Side-chain preferences of a nanobody against a Photorhabdus protein

The surface covered by the nanobody is made mostly of beta strands and their adjoining loops, with charged and polar side chains set among a few hydrophobic ones. It belongs to a haemolysin-type calcium binding-related domain-containing protein from Photorhabdus, of which the sequence here may be a single domain. Every structure and binding outcome described below comes from a predictive model, and none has been measured.

Target sequence: MAKLSVINNIINETEDSIHIVQGEENDKLHTLKRNSELKVSVRIPWIGNQDEGHKAIRITISSYDNTIWLFQDYHRPANQDQIKYYEGEEFNYQNAINVPGRSKGGGDKTLYFKEEKGKTVFRFL

Starting nanobody: QVQLVESGGGLVQAGGSLRLSCAASGFTSDNYQAYWYRQAPGKEREWVAAIVVKTGQTEYADSVKGRFTISRDNAKNTVYLQMNSLKPEDTAVYYCYVWYGRQYWGQGTQVTVSA

The two are predicted to dock like this:
């Protein structure tokens, strides 16, 4: 059974604005301005197949052209309760990869955005 | 099939007002999010305002809060940006961005604010 994962803090150390939409929560929107921090309580949705993409957290970074789709993969047996993302115009379950950093499912998470070589990147602390 | 058409840009003196429109076609749902972004020459694109059309939740960048208002007219499937108390630093190309199952960007409309 997948563990409950909650983003309880978001740190934006970039010049981008960051938008986070909770697909499972009636598209509730959180916005971080440049160089800011926000305390939140964002449950990371469990997704196990392509048809569940509407549940994903959708992240928009103001300098990006594509959407980042964030979710916790719970499908057995190959997915070991990992938090994953896909960057693209449409959700893609099969090609999603682990979020860098502490992406194993369960517990409170801090989502961290920083600039690296002129591009905004993100990871779990 | 989804198309976004921005309009309402132009030249205006500082302290003036403009209203931008983003008319969406190819869908008839209020279950989407709409955003205004802007990009000045030589600068990165920046977010201005957002609305969750279904719920009416709005958010604004600090630089425009109190001066700009995002709104919607669901009968016309159109999102607006009312821009008041315009400043020269508001000069930019303004883009409508809609999320409806996937992302859609408009072509942009130029806003120029003269001193």
């Amino acid at each position: 059974m997948a563990k409950l994962s909650v983003i309880n803090n978001i740190i934006n150390e970039t010049e981008d604005s960051i938008h986070i939409v909770q697909g499972e929560e009636n598209d509730k929107l959180h916005t971080l301005k440049r160089n800011s921090e926000l305390k939140v309580s964002v449950r990371i949705p469990w997704i196990g197949n392509q048809d569940e993409g509407h549940k994903a957290i959708r992240i928009t970074i103001s300098s990006y052209d594509n959407t980042i789709w964030l979710f916790q993969d719970y499908h057995r047996p190959a997915n070991q309760d990992q938090i994953k993302y896909y960057e693209g115009e449409e959700f893609n379950y099969q090609n999603a990869i682990n979020v860098p950093g502490r992406s194993k499912g369960g517990g409170d998470k801090t989502l961290y955005f920083k600039e690296e070589k002129g591009k905004t990147v993100f990871r779990f602390l | 099939q989804v198309q976004l058409v921005e309009s309402g840009g132009g030249l205006v003196q500082a302290g003036g007002s403009l209203r931008l429109s983003c008319a969406a076609s190819g869908f008839t749902s209020d279950n989407y999010q709409a955003y205004w972004y802007r990009q000045a020459p030589g600068k990165e694109r920046e977010w201005v305002a957002a609305i969750v059309v279904k719920t009416g939740q709005t958010e604004y960048a600090d630089s425009v809060k109190g001066r700009f208002t995002i709104s919607r007219d669901n009968a016309k499937n159109t999102v607006y940006l009312q821009m008041n108390s315009l400043k020269p630093e508001d000069t930019a190309v303004y883009y409508c961005y809609v999320w409806y199952g996937r992302q859609y960007w408009g072509q942009g409309t130029q806003v120029t604010v003269s001193a």

Numbering runs sequentially along each chain and follows no antibody scheme. Every swap is in the nanobody, and each candidate is built on and compared with the working design, the best one up to that point. At the outset, the binding loops CDR1 and CDR2 lie around the target's His19, Asp27 and Leu29, while CDR3 reaches toward its Trp69, Glu89 and Glu90.

The first candidate changes lysine 54 to glutamate, and predicted binding is much weaker. In CDR2, Lys54 rests against the target's Asn26 and hydrogen bonds to it, whereas the variant cannot be placed reliably on the target. A negative charge may be unwelcome so near the target's Asp27.

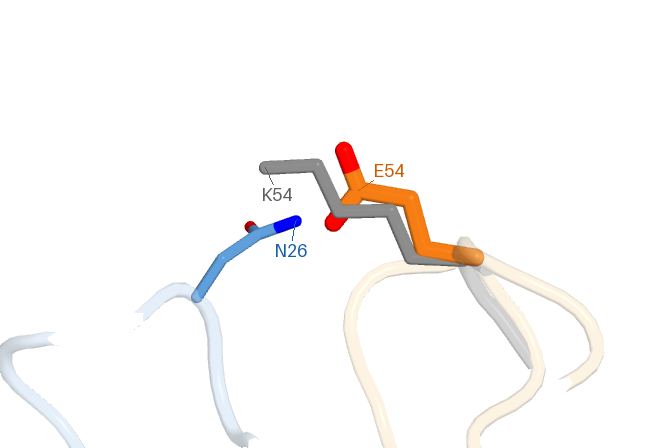
Lysine 54 to glutamate beside the target's Asn26, with the old side chain in gray, the new one in orange and target residues in blue. Each close-up shows one of several predicted models, with close polar atoms joined by dashes; the text counts only contacts that most of the models share.

With glutamine 57 to lysine, also in CDR2, the nanobody is far less likely to bind, by the model. Gln57 lies against the target's Leu29 and hydrogen bonds to its backbone. Lysine yields no dependable complex, perhaps because a longer, charged side chain cannot reproduce the amide's fit.

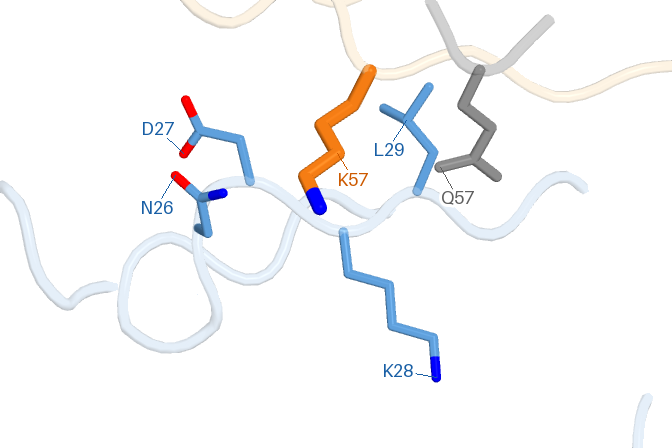
Glutamine 57 to lysine, with the target's Asn26, Asp27, Lys28 and Leu29.

Swapping glycine 101 to leucine in CDR3 makes predicted affinity much higher. Glycine grazes the target's Trp69, and leucine adds only a glancing contact with its Glu89, too little to explain the gain. Elsewhere, Lys54 forms a salt bridge with the target's Asp27, Trp99 hydrogen bonds to its Thr67 and Arg102 settles against its Glu89, though Gln33 stops packing on its Asp27. Replacing a flexible glycine may steady the loop and reseat the nanobody. Leu101 enters the working design.

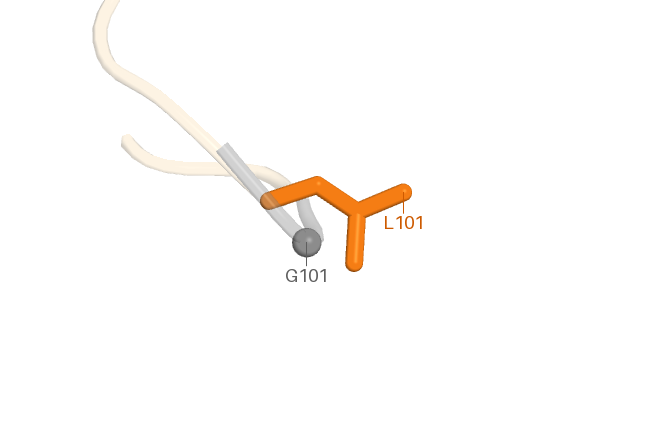
Glycine 101 to leucine, with no target residue close enough to be drawn.

Two CDR1 swaps, asparagine 31 to arginine and tyrosine 35 to valine, together leave predicted binding much weaker. Asn31 only brushes the target's Asp27, but Tyr35 sits against its His19 and Leu29. No reliable complex emerges. Losing the ring is a plausible cause, although the two effects cannot be separated.

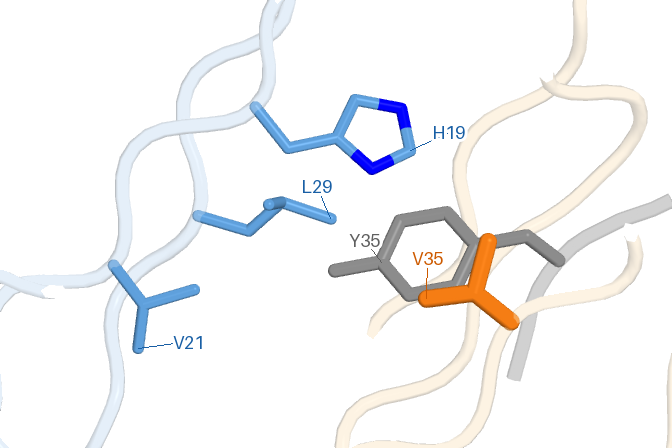
Tyrosine 35 to valine, with the target's His19, Val21 and Leu29.

Predicted affinity is far lower when valine 52 to proline in CDR2 is paired with tyrosine 97 to leucine in CDR3. Val52 makes a hydrophobic contact with the target's Leu29, and Tyr97 just reaches its Thr60. The variant's placement is uncertain; proline could distort the backbone, and leucine removes a ring.

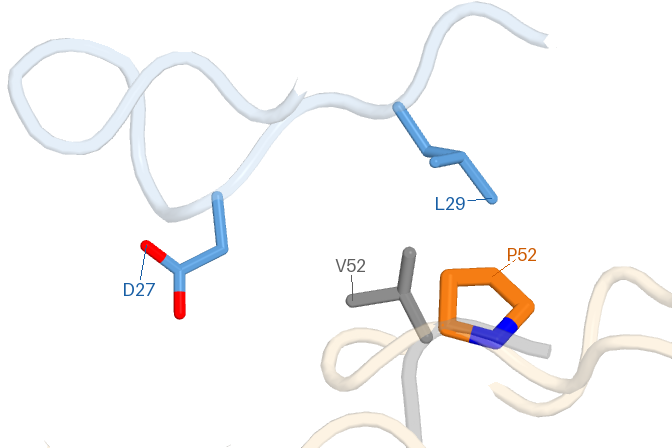
Valine 52 to proline, with the target's Asp27 and Leu29.

The next candidate combines valine 52 to leucine with tyrosine 97 to phenylalanine and is much less likely to bind, by the model. Both swaps are conservative, yet the model finds no convincing arrangement. The space beside the target's Leu29 may suit valine's compact shape, but this pair alone cannot establish that.

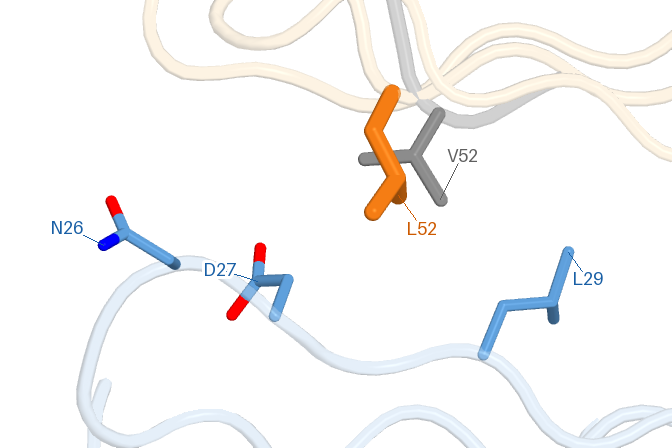
Valine 52 to leucine, with the target's Asn26, Asp27 and Leu29.

Tyrosine 35 to leucine with tyrosine 97 to glycine gives far weaker predicted binding. The candidate gives up both the ring against the target's His19 and Leu29 and the ring near its Thr60. No trustworthy complex remains, and either loss could be responsible.

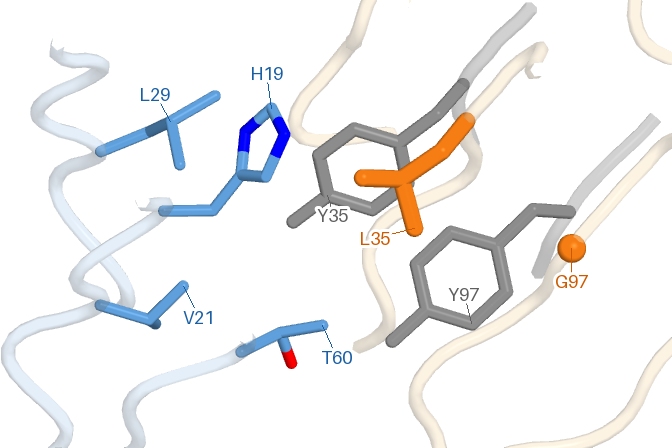
Tyrosine 35 to leucine and tyrosine 97 to glycine, with the target's His19, Val21, Leu29 and Thr60.

For tyrosine 35 to asparagine with tyrosine 97 to phenylalanine, predicted affinity is much lower. Asparagine is polar like tyrosine's hydroxyl, but probably too short to cover the target's His19 and Leu29. With no reliable placement, contacts cannot confirm this.

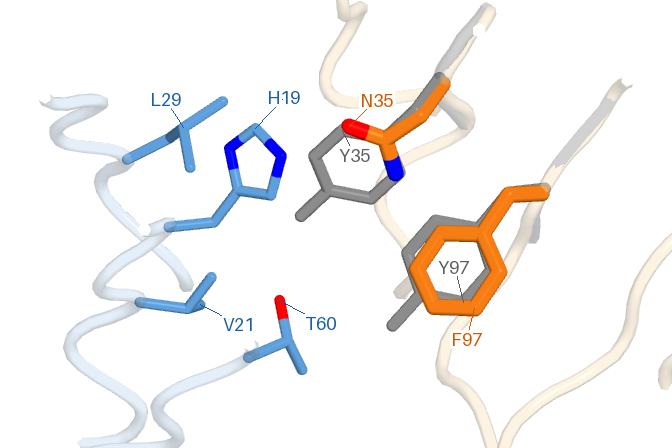
Tyrosine 35 to asparagine and tyrosine 97 to phenylalanine, laid onto the working design's pose, with the target's His19, Val21, Leu29 and Thr60.

In CDR3, leucine 101 to phenylalanine and arginine 102 to histidine make predicted binding far weaker. Phe101 skims the same target residues as leucine. His102 lies against the target's Glu90, and arginine's salt bridge to its Glu89 disappears, as do the Lys54 salt bridge and Tyr35's packing on the target's Leu29. Histidine is mostly uncharged at neutral pH and so probably a poor partner for these glutamates, though phenylalanine may share the blame.

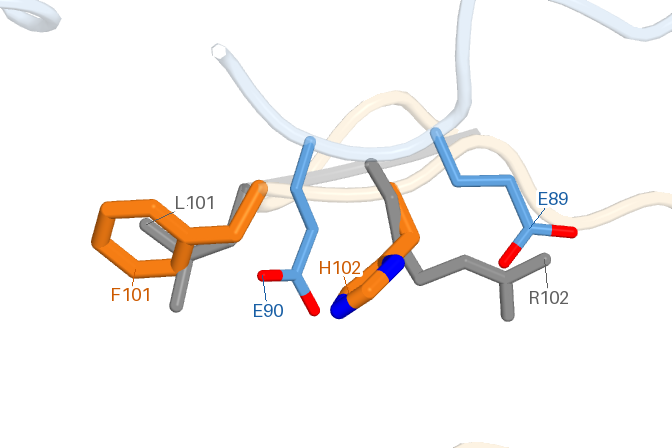
Arginine 102 to histidine and leucine 101 to phenylalanine, with the target's Glu89 and Glu90.

A candidate carrying glutamine 57 to glutamate and leucine 101 to arginine is far less likely to bind, by the model. Glutamate keeps glutamine's shape but cannot donate a hydrogen bond to the backbone of the target's Leu29, while arginine displaces the helpful leucine. The complex is too uncertain to show which matters more.

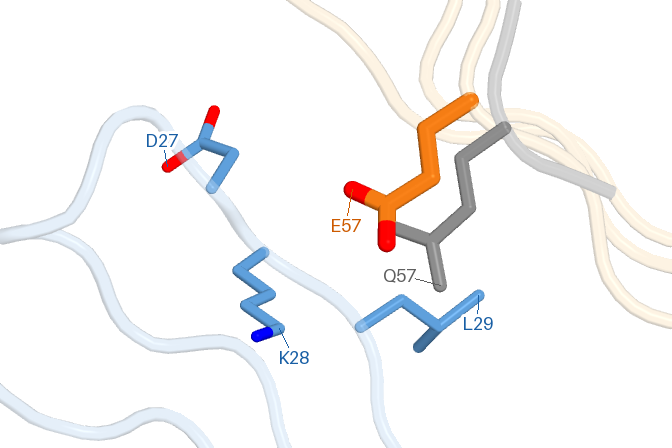
Glutamine 57 to glutamate, with the target's Asp27, Lys28 and Leu29.

Combining tyrosine 35 to phenylalanine with valine 52 to tyrosine yields much lower predicted affinity. Both original residues lean on the target's Leu29, and a large ring at 52 may crowd that shared spot. The model offers no dependable structure in which to check.

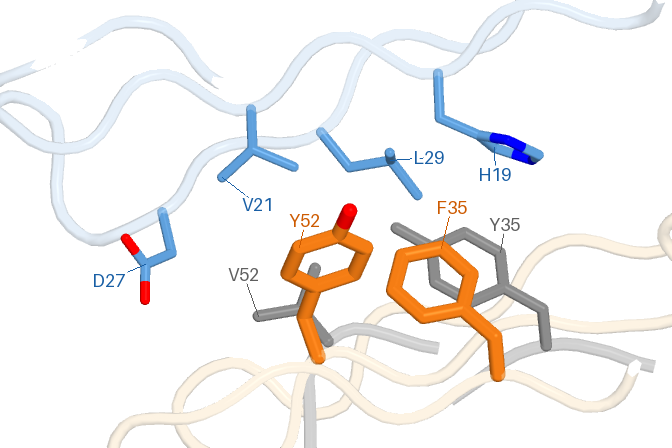
Valine 52 to tyrosine and tyrosine 35 to phenylalanine, with the target's His19, Val21, Asp27 and Leu29.

Glutamine 57 to leucine, made alone, leaves predicted binding much weaker. Leucine might seem a natural neighbour for the target's Leu29, but no credible complex forms. Since lysine also fares badly here, the position appears to prefer glutamine's combination of shape and neutral polarity.

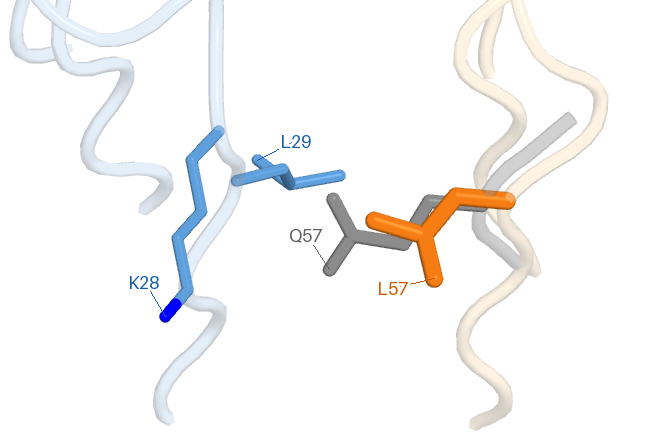
Glutamine 57 to leucine, laid onto the working design's pose, with the target's Lys28 and Leu29.

When tyrosine 35 to phenylalanine is the only swap, predicted affinity is far lower. The ring still meets the target's His19 but no longer its Leu29. Gln57 also slips off that leucine, Lys54 loses its salt bridge, and the framework's Glu44 approaches the like-charged Asp16 of the target. A couple of contacts gained elsewhere do not compensate. Only a hydroxyl has been removed, so that group may help set the nanobody's seating, even though no hydrogen bond from it is evident.

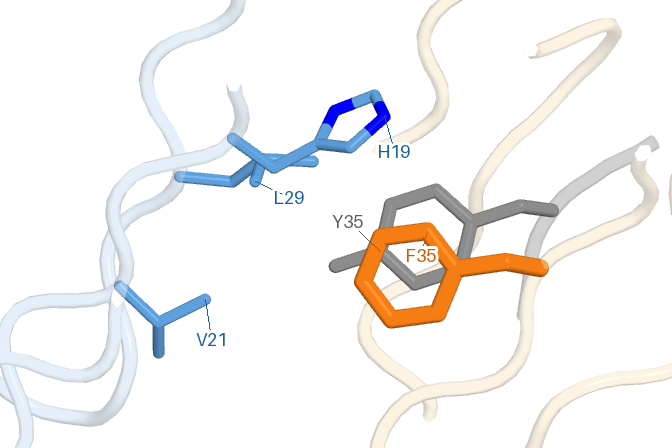
Tyrosine 35 to phenylalanine, with the target's His19, Val21 and Leu29.

By the model, tyrosine 35 to tryptophan with valine 52 to arginine makes the nanobody much less likely to bind. Both side chains grow where they meet the target's Leu29, and one gains a charge. Crowding is a reasonable guess, as the variant has no well-defined position on the target.

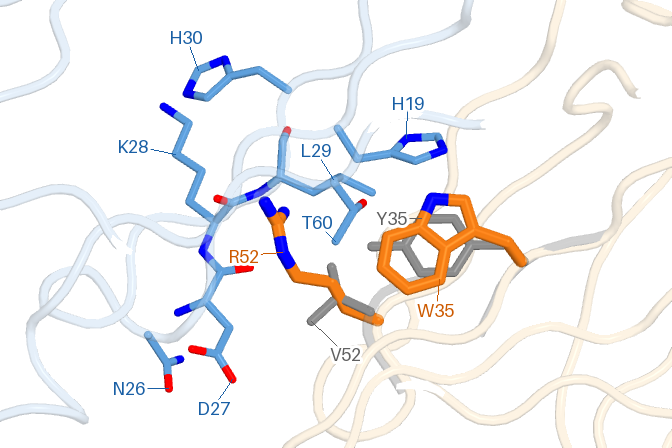
Tyrosine 35 to tryptophan and valine 52 to arginine, laid onto the working design's pose, with the target's His19, Asn26, Asp27, Lys28, Leu29, His30 and Thr60.

Tyrosine 32 to tryptophan in CDR1, together with tyrosine 97 to phenylalanine, gives stronger predicted binding. Neither residue at 32 touches the target steadily. Phe97 packs against the target's Thr60, which tyrosine only grazed, while Trp99 stops packing on its Thr67. The closer fit at 97 may contribute, but an indirect effect of Trp32 cannot be excluded, and both join the working design. The result also suggests that the swaps at 52 and 35 were the trouble in the earlier candidates containing Phe97.

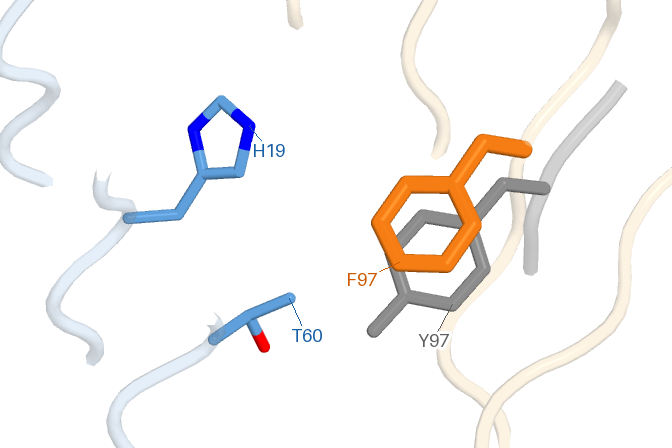
Tyrosine 97 to phenylalanine, with the target's His19 and Thr60.

Predicted affinity is about unchanged by lysine 54 to arginine with tryptophan 99 to aspartate. Arg54 keeps the hydrogen bond to the target's Asn26 and the salt bridge to its Asp27. Asp99 gives up tryptophan's packing on the target's Arg58 and Trp69, but hydrogen bonds to its Thr60 as well as its Thr67. Gains and losses elsewhere seem to balance. A large ring at 99 appears dispensable, though neither swap is kept.

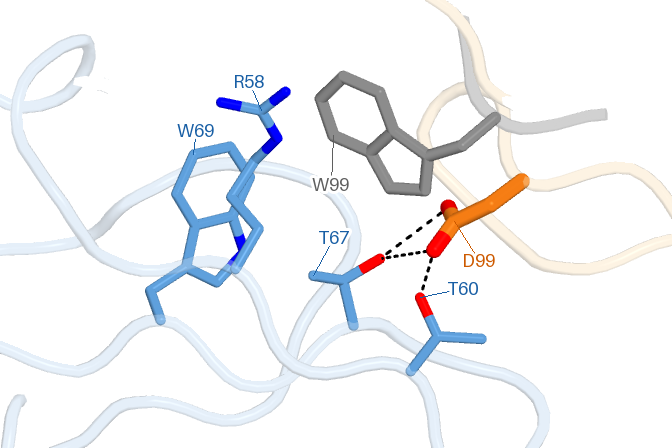
Tryptophan 99 to aspartate, with the target's Arg58, Thr60, Thr67 and Trp69.

The pairing of glutamate 59 to tyrosine in CDR2 with arginine 102 to asparagine has far weaker predicted binding. Glu59 lies along the target's Leu29, His30 and Thr31 and hydrogen bonds to that threonine, while Arg102 pairs with the target's Glu89. Two separate polar attachments are altered at once, and the model cannot place the result with confidence.

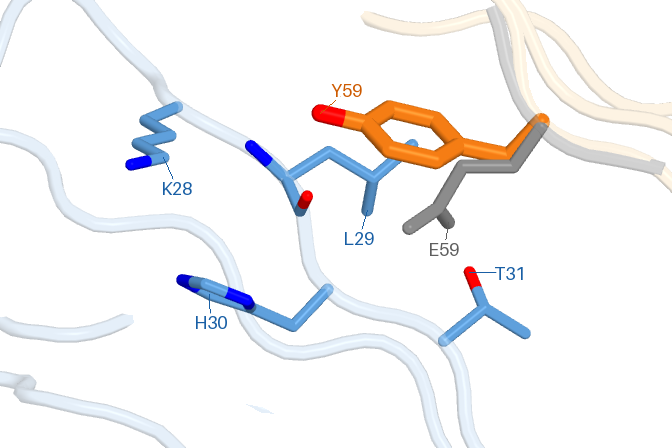
Glutamate 59 to tyrosine, laid onto the working design's pose, with the target's Lys28, Leu29, His30 and Thr31.

Arginine 102 to lysine leaves the nanobody about as likely to bind, by the model. Lysine preserves both the packing and the salt bridge with the target's Glu89. Set beside the histidine and asparagine candidates, this suggests that a long, positive side chain is what counts. The working design retains arginine.

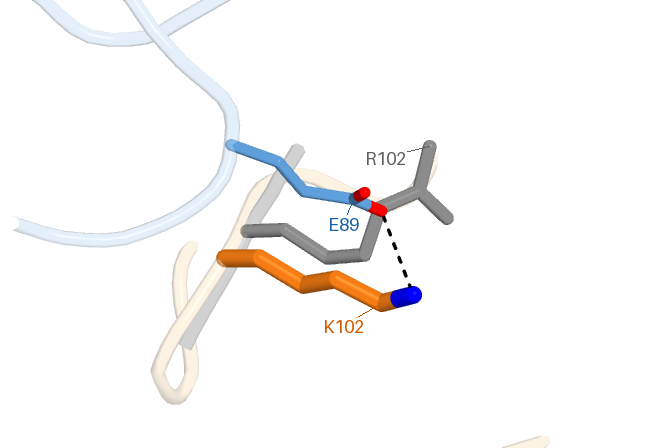
Arginine 102 to lysine, with the target's Glu89.

With alanine 50 to valine in CDR2 and tryptophan 99 to serine, predicted affinity is higher. Val50 presses against the target's Leu29, which alanine scarcely reached. Ser99 abandons tryptophan's contacts and hydrogen bonds through its backbone to the target's Arg58. Tyr35 no longer packs on the target's Leu29, and the hydrogen bonds from Lys54 and Gln57 disappear, so those contacts are not indispensable in this setting. Valine may take over the covering of the leucine, but the credit cannot be divided, and both swaps are kept.

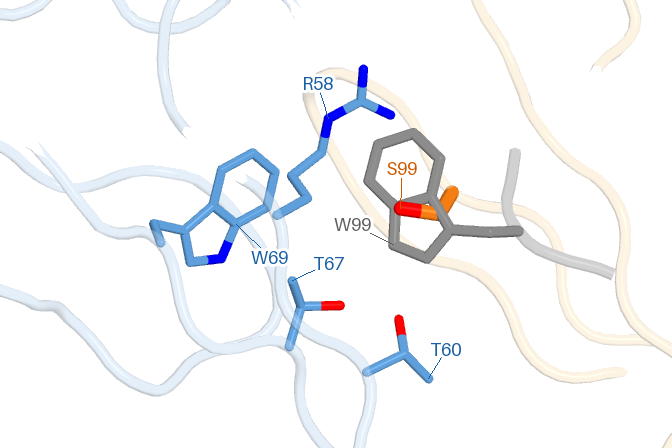
Tryptophan 99 to serine, with the target's Arg58, Thr60, Thr67 and Trp69.

This candidate is the best overall, with a confidently modelled interface and much stronger predicted binding than the start. It differs from the starting nanobody by Trp32, Val50, Phe97, Ser99 and Leu101, the last of which now rests on the target's Gly53 and His54.

Final nanobody: QVQLVESGGGLVQAGGSLRLSCAASGFTSDNWQAYWYRQAPGKEREWVAVIVVKTGQTEYADSVKGRFTISRDNAKNTVYLQMNSLKPEDTAVYYCFVSYLRQYWGQGTQVTVSA

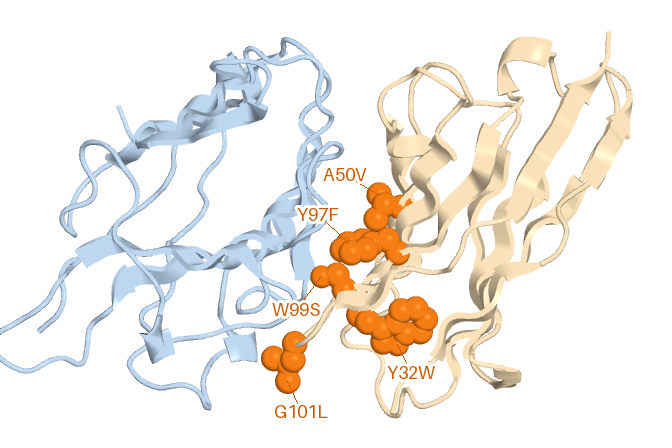
The final complex, with the target in pale blue, the nanobody in pale orange and the side chains that differ from the start as orange spheres.

The predictions favor a binder that encloses the target's Leu29 with compact valines at 50 and 52 and a glutamine at 57, and that lays a tyrosine at 35 against the target's His19. They favor a positive side chain at 54, near the target's Asn26 and Asp27, and another at 102, facing its Glu89 and Glu90. Leucine at 101 is the only gain traced to a single swap, while Trp32 with Phe97 and Val50 with Ser99 are supported as pairs. Several untested nanobody residues also carry the modelled interface: Gln33 hydrogen bonds to the target's Asp27 and Arg58, Trp47 covers its Ser17, His19 and Thr31, Arg45 and Asp62 pair with its Asp65 and Lys33 respectively, and Gln103 bonds along its Asp65 to Thr67. The model argues against a negative charge at 54 and against replacing Gln57 or Tyr35, even with a close relative. With less certainty, because those swaps came in pairs, it also disfavors proline or added bulk at 52 and loss of the charge at 102.